Variants of an antibody Fv modelled against a UPF0102 protein

The target was the UPF0102 protein SAMN02745823_00132 from Bacillota. Its site combined several helices with a segment of strand and loop, and was rich in arginine and lysine.

Target sequence: MNTKIQGRWGEALALDYLRRKKYEAVGMGYRTRYGEIDLIVKNREFIVFAEVKLRKSDKFAQAREFVDRSKQERLRKTAALWLCEHETALQPRFDVIEIYAPYGTETRLPTINHIENAF

Starting Fv sequence: VH: EVQLVESGGGLVQPGRSLRLSCTASGFTDDYNWPEWVRQAPGKGLEWVAEIYDEDGEYHTEYAESVKGRFTISRDDSKSIVYLQMNSLRTEDTALYYCTRHPNGSDSDDDDSPIHMEVWGKGTTVTVSS VL: DIQMTQSPSSVSASVGDRVTITCRASQSIKKVINWYQQKPGKAPKLLIYANSNLENGVPSRFSGSGSGTDFTLTISSLQPEDFASYFCQQDYEYPYTFGGGTKVEME

Folding the sequences together gives this model.
């Protein structure tokens, strides 16, 4: 099974979920030499830089950070560049979207855990 | 400790070729956006080339001065980035640096080193008759 | 290509001085500019990315500002280790051109 295909599927699911929560899609797969951001969405208040994590296990890391410190730094640097290229008055926020999909792309009812302001 | 080491520089005549290598060590994830930057003796910096992965395919960009003559490539199994320099000219004489943004061994550890952009020490290319 | 015109080409200064270095882009780069420090015989070191964001480990006496075509690097109180050459670089569109550099040297 191709991990690239599963990654794009997870990002599409996360985006559909966020649209149902009244977020507007701004960007997807924004890449720089500092790092990449899976999803960029906005509402009336926030510009949100979201990391999507696809999981086959239903066990969540309850006492740990969802994104390690190195990844957080790359996301912050990448978001800083995006904000320089796209002026906005919206408040920046970093979110994590966990998707429980035990059967990968064949999972019929994937579960989504949305952690707002994750770091 | 994250590290970049360039090699393959030397003295060559105009019209000849060289291949530079940049070996990376200490990087812990596969996000990888290597670049080449050169500096002629006593002069400023010139961005030369980069290579990045997008959707499972490598993409390359070049400075206009080297386009068509230089080719950047990489072998991720060996953690090496190459710069193939063909049809060399005297104006290609420079110290060649490779650079990338580190993804070192730092994760949840508060004692971990600060992540900074990494440059090698450079390898010298001299093109003269 | 976007040209980056950096000034001055050199400045003589004393420890404690405020030093300003400017870069002008030939077209708008919004705020997408980096600043590098280079000491003799050493590789460049990133100081500031995305106009005003300090790289890890860079002292707060360094600051960047500007928008569009005009940008400034400021050293608020020059320290002995700050005598070096400084380069701006636009990161807005390929090729990612550098300014010509500014040498900050002891008076």

Binder residues carry the prefix H: (heavy chain) or L: (light chain), and target residues have none. Numbering is sequential along each chain. The strand and loop segment ran from R31 to E36, while the helices supplied K4, R8 and a surface extending from R69 to E85. All structures and effects reported here came from computational prediction, and none was measured. Each variant was compared with the parent sequence, meaning the best design up to that point.

The H:D106W variant was predicted to bind far less tightly than the parent sequence. The aspartate, in CDR-H3, had no stable contact with the target, and with tryptophan in its place the Fv could not be positioned reliably. No lost contact of the aspartate explained the result, although the bulky ring may have altered the loop.

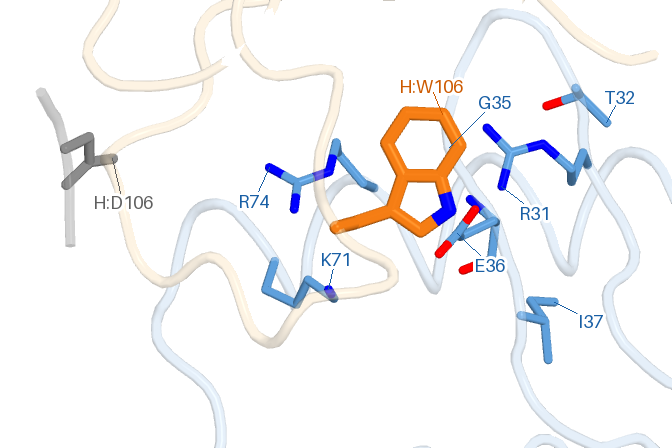
H:D106W overlaid on the parent pose near target E36, K71 and R74, with the old side chain gray, the new one orange and target residues blue. The close-ups each come from a single predicted structure, whose polar contacts are dashed; the discussion ignores those that don't recur across predictions.

The modelled effect of L:V32I was to weaken the interaction. This CDR-L1 valine had rested against L81, C84 and E85, whereas the isoleucine variant had no dependable binding geometry. Isoleucine is larger by only a methylene group, suggesting little spare room against this helix.

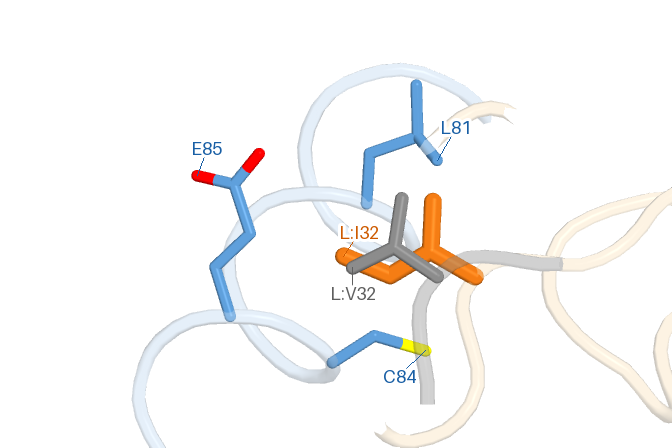
L:V32I beside target L81, C84 and E85.

For H:N103W/H:S107Y, the computed interface was far worse. In CDR-H3, H:N103 had lain against R74, and H:S107 had only grazed D68 and R69. With both small polar residues replaced by aromatics, the model settled on no clear arrangement of the complex. Crowding was a plausible cause, but neither mutation was tested alone.

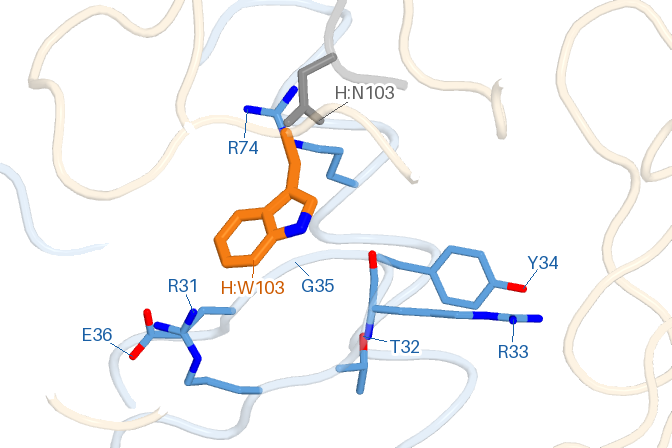
H:N103W with target R31 to E36 and R74.

With H:H101Y/H:H115D installed, the Fv was predicted to be a far superior binder. In CDR-H3, H:Y101 kept the histidine's packing against Y34 and K77 and its hydrogen bond to K77, and also reached R74. H:H115 had only skimmed S70, E73 and K77, whereas the aspartate formed a hydrogen bond to S70, a salt bridge with R74 and a backbone hydrogen bond to K77. Broader aromatic packing and charge pairing could each have outweighed the lost hydrogen bond from L:Y36 to R33. Both mutations entered the parent sequence.

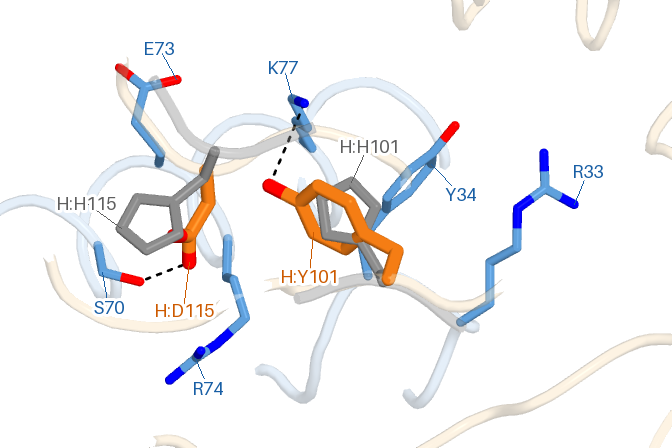
H:H101Y/H:H115D among target R33, Y34, S70, E73, R74 and K77.

Introduced into this parent, H:P102G improved the predicted affinity. The CDR-H3 proline had packed against R74, which glycine scarcely reached. Elsewhere, H:D55 gained packing against K4, and H:D115 lost its backbone hydrogen bond to K77. These contacts did not readily explain the gain, but removing proline's backbone constraint may have let the loop settle more favorably. The mutation was carried forward.

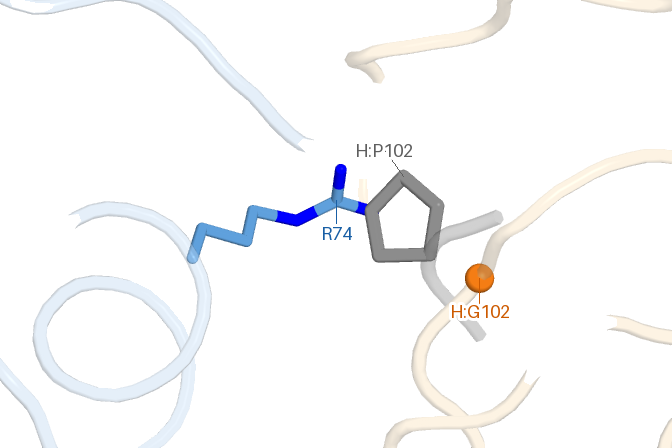
H:P102G next to target R74.

The H:D115H/L:D91L variant was expected to bind more tightly than the parent sequence. H:D115, which by then only packed against E73, reverted to a histidine that lay against S70 and E73 and hydrogen-bonded to S70. In CDR-L3, leucine replaced a salt bridge to R33 with packing. Target Y34 also gained hydrogen bonds from H:E117 and L:N34, and packing from H:E117. Arginine offers a hydrocarbon stem as well as a charge, so leucine may have suited an R33 that already had acidic partners nearby. The two contributions were not separated, and both mutations were retained.

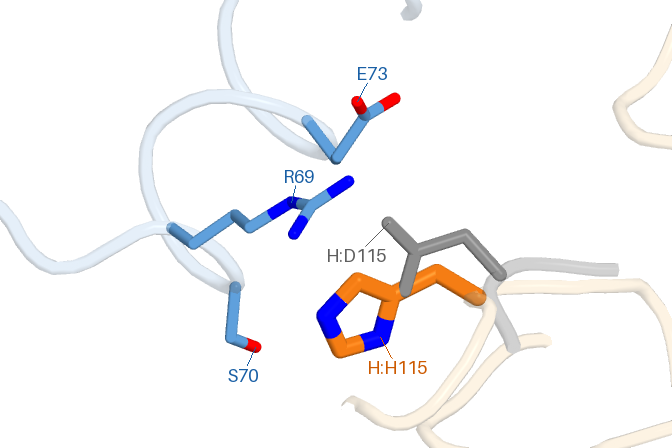
H:D115H alongside target R69, S70 and E73.

The predicted consequence of H:W33Y/L:L91F was a weaker interaction. The CDR-H1 tryptophan had spanned R31, T32 and R33, while the smaller tyrosine missed R31, which H:Y31 now contacted. Phenylalanine still packed against R33, but H:E117 lost its hold on Y34, and L:Y36 its hydrogen bond to R33. Either reduced coverage of the strand or extra bulk beside R33 could have been responsible. The parent sequence was kept.

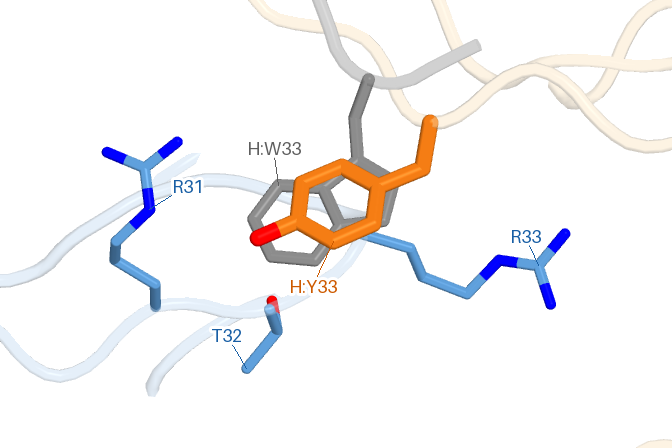
H:W33Y with target R31, T32 and R33.

For L:A50K, modelled binding was far worse. The CDR-L2 alanine had fitted against A80 and L81, and the lysine variant yielded no trustworthy placement on the target. A long, charged side chain probably could not be accommodated where a methyl group had met a nonpolar patch of helix.

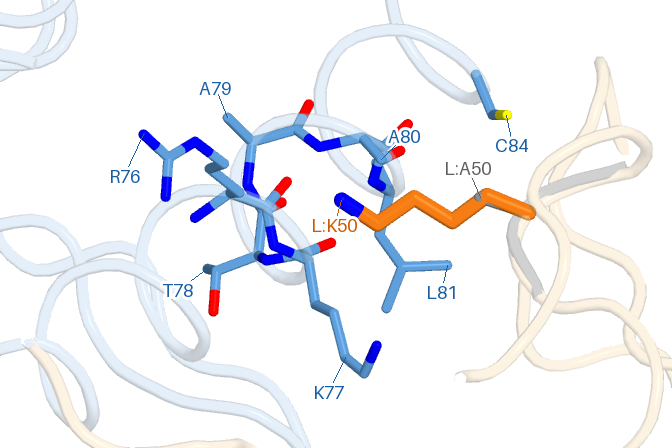
L:A50K overlaid on the parent pose near target K77, A80, L81 and C84.

With H:G102W in place, the Fv was predicted to be an inferior binder. Glycine had brushed R74, and tryptophan, despite its size, found no consistent partner. H:N103 gained a hydrogen bond to the S70 backbone, but packing was lost between H:Y101 and R74 and between L:Y49 and A80. Together with the proline comparison, this suggested that the position mattered more for loop shape than for direct contact.

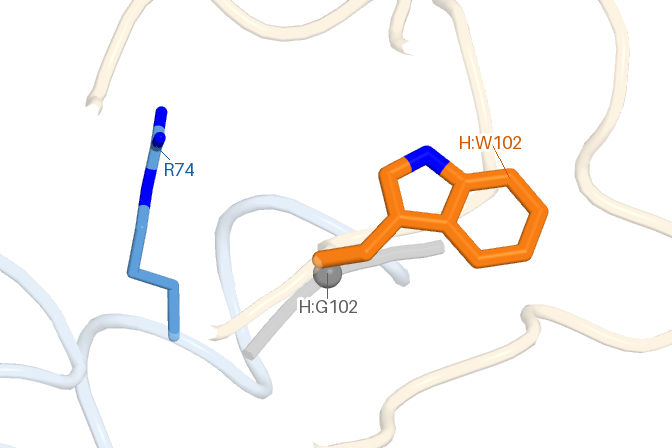
H:G102W and target R74.

Introducing H:Y101H/L:V32A compromised the computed affinity. Tyrosine had packed against Y34, R74 and K77 and made a backbone hydrogen bond to R74, while histidine lay against only R33 and Y34. Alanine reduced the valine's packing against C84 and E85 to a glancing contact. H:H115 gained contacts with E73 and K77, but H:E117 lost those with R33 and Y34. Both smaller side chains may have left the interface underfilled.

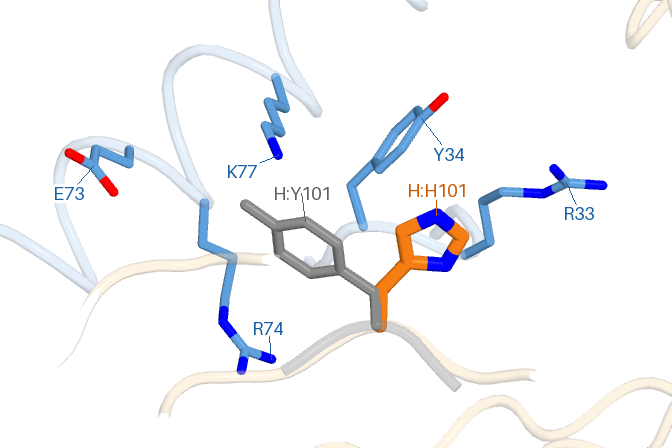
H:Y101H among target R33, Y34, E73, R74 and K77.

The L:N34D/L:Y96D variant was predicted to bind less tightly than the parent sequence. In CDR-L1, aspartate preserved the hydrogen bond to target Y34, while in CDR-L3 the marginal contact of L:Y96 with R33 disappeared. H:E117 disengaged from Y34, and L:Y49 from A80. Neither new carboxylate formed a salt bridge, so the pair may have added the cost of burying charge with little return.

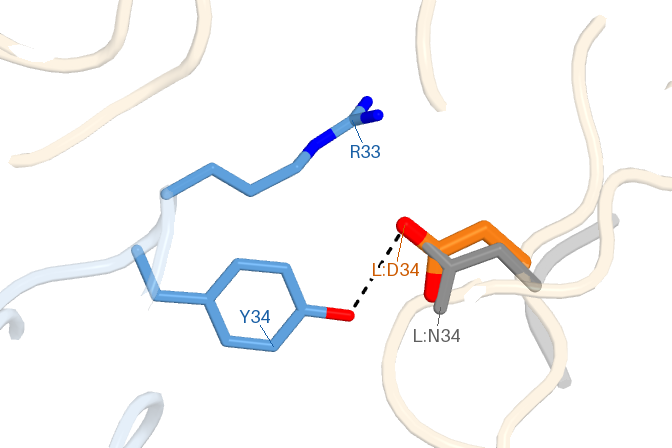
L:N34D beside target R33 and Y34.

In the model, H:Y31F/H:E117I greatly weakened the interaction. The CDR-H1 tyrosine had hydrogen-bonded to the backbone of T32 and G35. Phenylalanine, lacking the hydroxyl, packed against R33, Y34 and G35 but lost those bonds and the contacts with R74. In CDR-H3, isoleucine stayed against Y34 but gave up the glutamate's hydrogen bond to it and the salt bridge with R33. The bond from L:Q89 to R33 also disappeared. Packing apparently could not replace these polar interactions, although each mutation's share was unresolved.

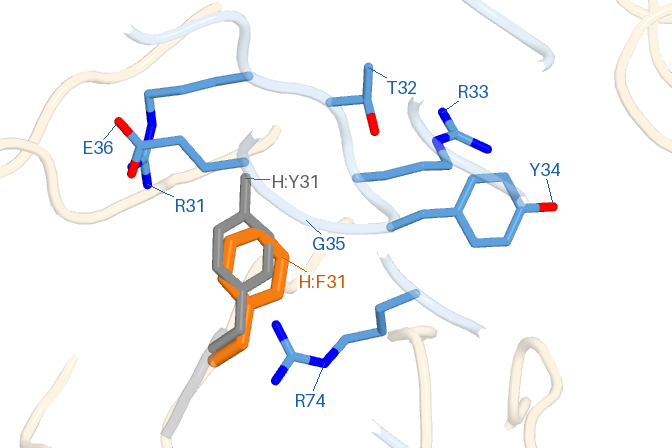
H:Y31F with target R31 to E36 and R74.

For H:D55E/L:K31W, predicted binding was much poorer. The CDR-H2 aspartate had formed salt bridges with R8 and R31. The longer glutamate kept only the one with R8, and exchanged packing against K4 for a backbone hydrogen bond. In CDR-L1, tryptophan lay against C84 and E87 but lost the lysine's backbone-to-backbone hydrogen bond with C84. Either mutation may have disturbed a closely matched geometry.

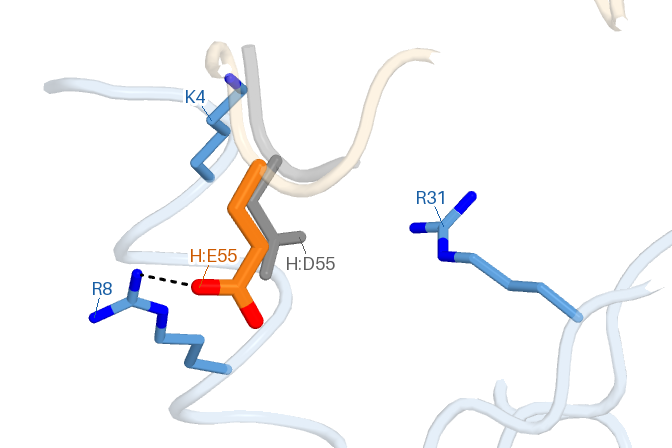
H:D55E near target K4, R8 and R31.

Carrying H:Y31T/L:V32F, the Fv was expected to be a far inferior binder, and its position on the target became uncertain. Threonine was presumably too short to reproduce the tyrosine's hydrogen bonds to T32 and G35 or its packing against Y34 and R74. Phenylalanine may also have crowded C84 and E85, where valine had fitted.

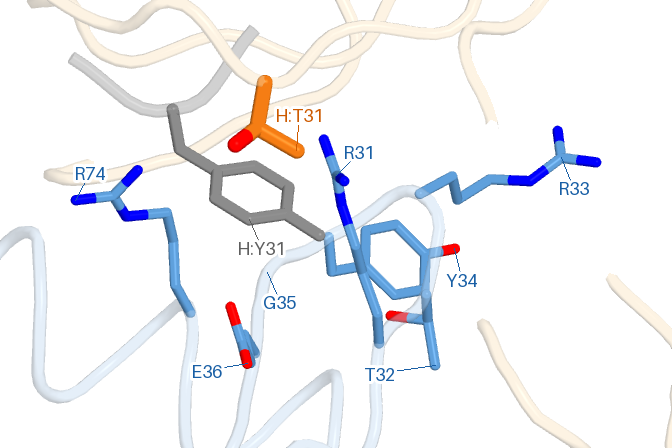
H:Y31T alongside target R31 to E36 and R74.

Introduced together, L:Y49E/L:L91Y severely compromised the predicted affinity. The framework residue L:Y49 had covered Y34, K77 and A80. Glutamate hydrogen-bonded to Y34 and formed a salt bridge with K77, but no longer packed against Y34 or A80. L:Y91 remained against R33, while H:E117 lost contact with Y34, and L:A50 with A80. The new salt bridge apparently did not offset the loss of the aromatic surface, the added bulk beside R33, or both.

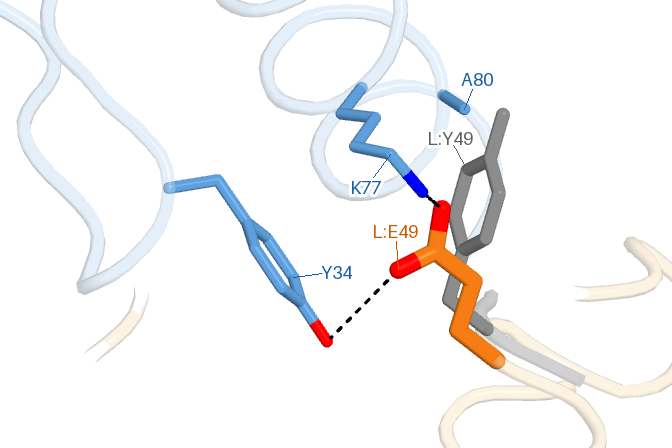
L:Y49E with target Y34, K77 and A80.

The best design overall carried H:H101Y/H:P102G/L:D91L, with H:H115 restored to its starting identity. It was predicted to bind far better than the starting Fv, and its interface was modelled with confidence.

Final Fv sequence: VH: EVQLVESGGGLVQPGRSLRLSCTASGFTDDYNWPEWVRQAPGKGLEWVAEIYDEDGEYHTEYAESVKGRFTISRDDSKSIVYLQMNSLRTEDTALYYCTRYGNGSDSDDDDSPIHMEVWGKGTTVTVSS VL: DIQMTQSPSSVSASVGDRVTITCRASQSIKKVINWYQQKPGKAPKLLIYANSNLENGVPSRFSGSGSGTDFTLTISSLQPEDFASYFCQQLYEYPYTFGGGTKVEME

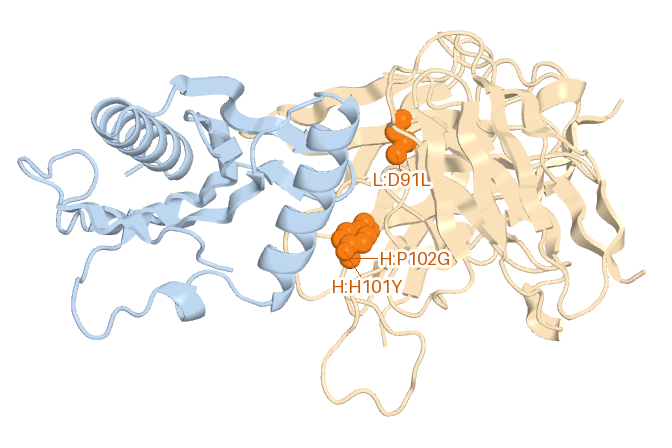
The final complex, with the target pale blue, the binder pale orange and side chains differing from the start as orange spheres.

Overall, the predictions favored a binder that surrounded target R33 and Y34 with both polar and nonpolar groups. R33 was served by the acids H:E35 and H:E117, hydrogen bonds from L:Y36 and L:Q89, and the aliphatic L:L91. Y34 was hydrogen-bonded by H:E117 and L:N34 and flanked by the rings of H:Y31, H:Y101 and L:Y49, which also reached R74 or K77. H:Y31 additionally bonded to the target backbone, and H:W33 covered R31 to R33. The acids H:D29, H:E54, H:D55 and L:E55 paired with surrounding basic residues. Small side chains were preferred at L:A50 and L:V32, against the helix from A80 to E85, as was the flexible H:G102 in CDR-H3.

The predictions disfavored enlarging L:A50 or L:V32 and placing tryptophan at H:G102 or H:D106. With less certainty, because the mutations came in pairs, they also argued against shrinking L:V32, replacing L:L91 with an aromatic, trimming the interface aromatics, removing polar groups from H:Y31 or H:E117, and adding acids merely because the site was basic.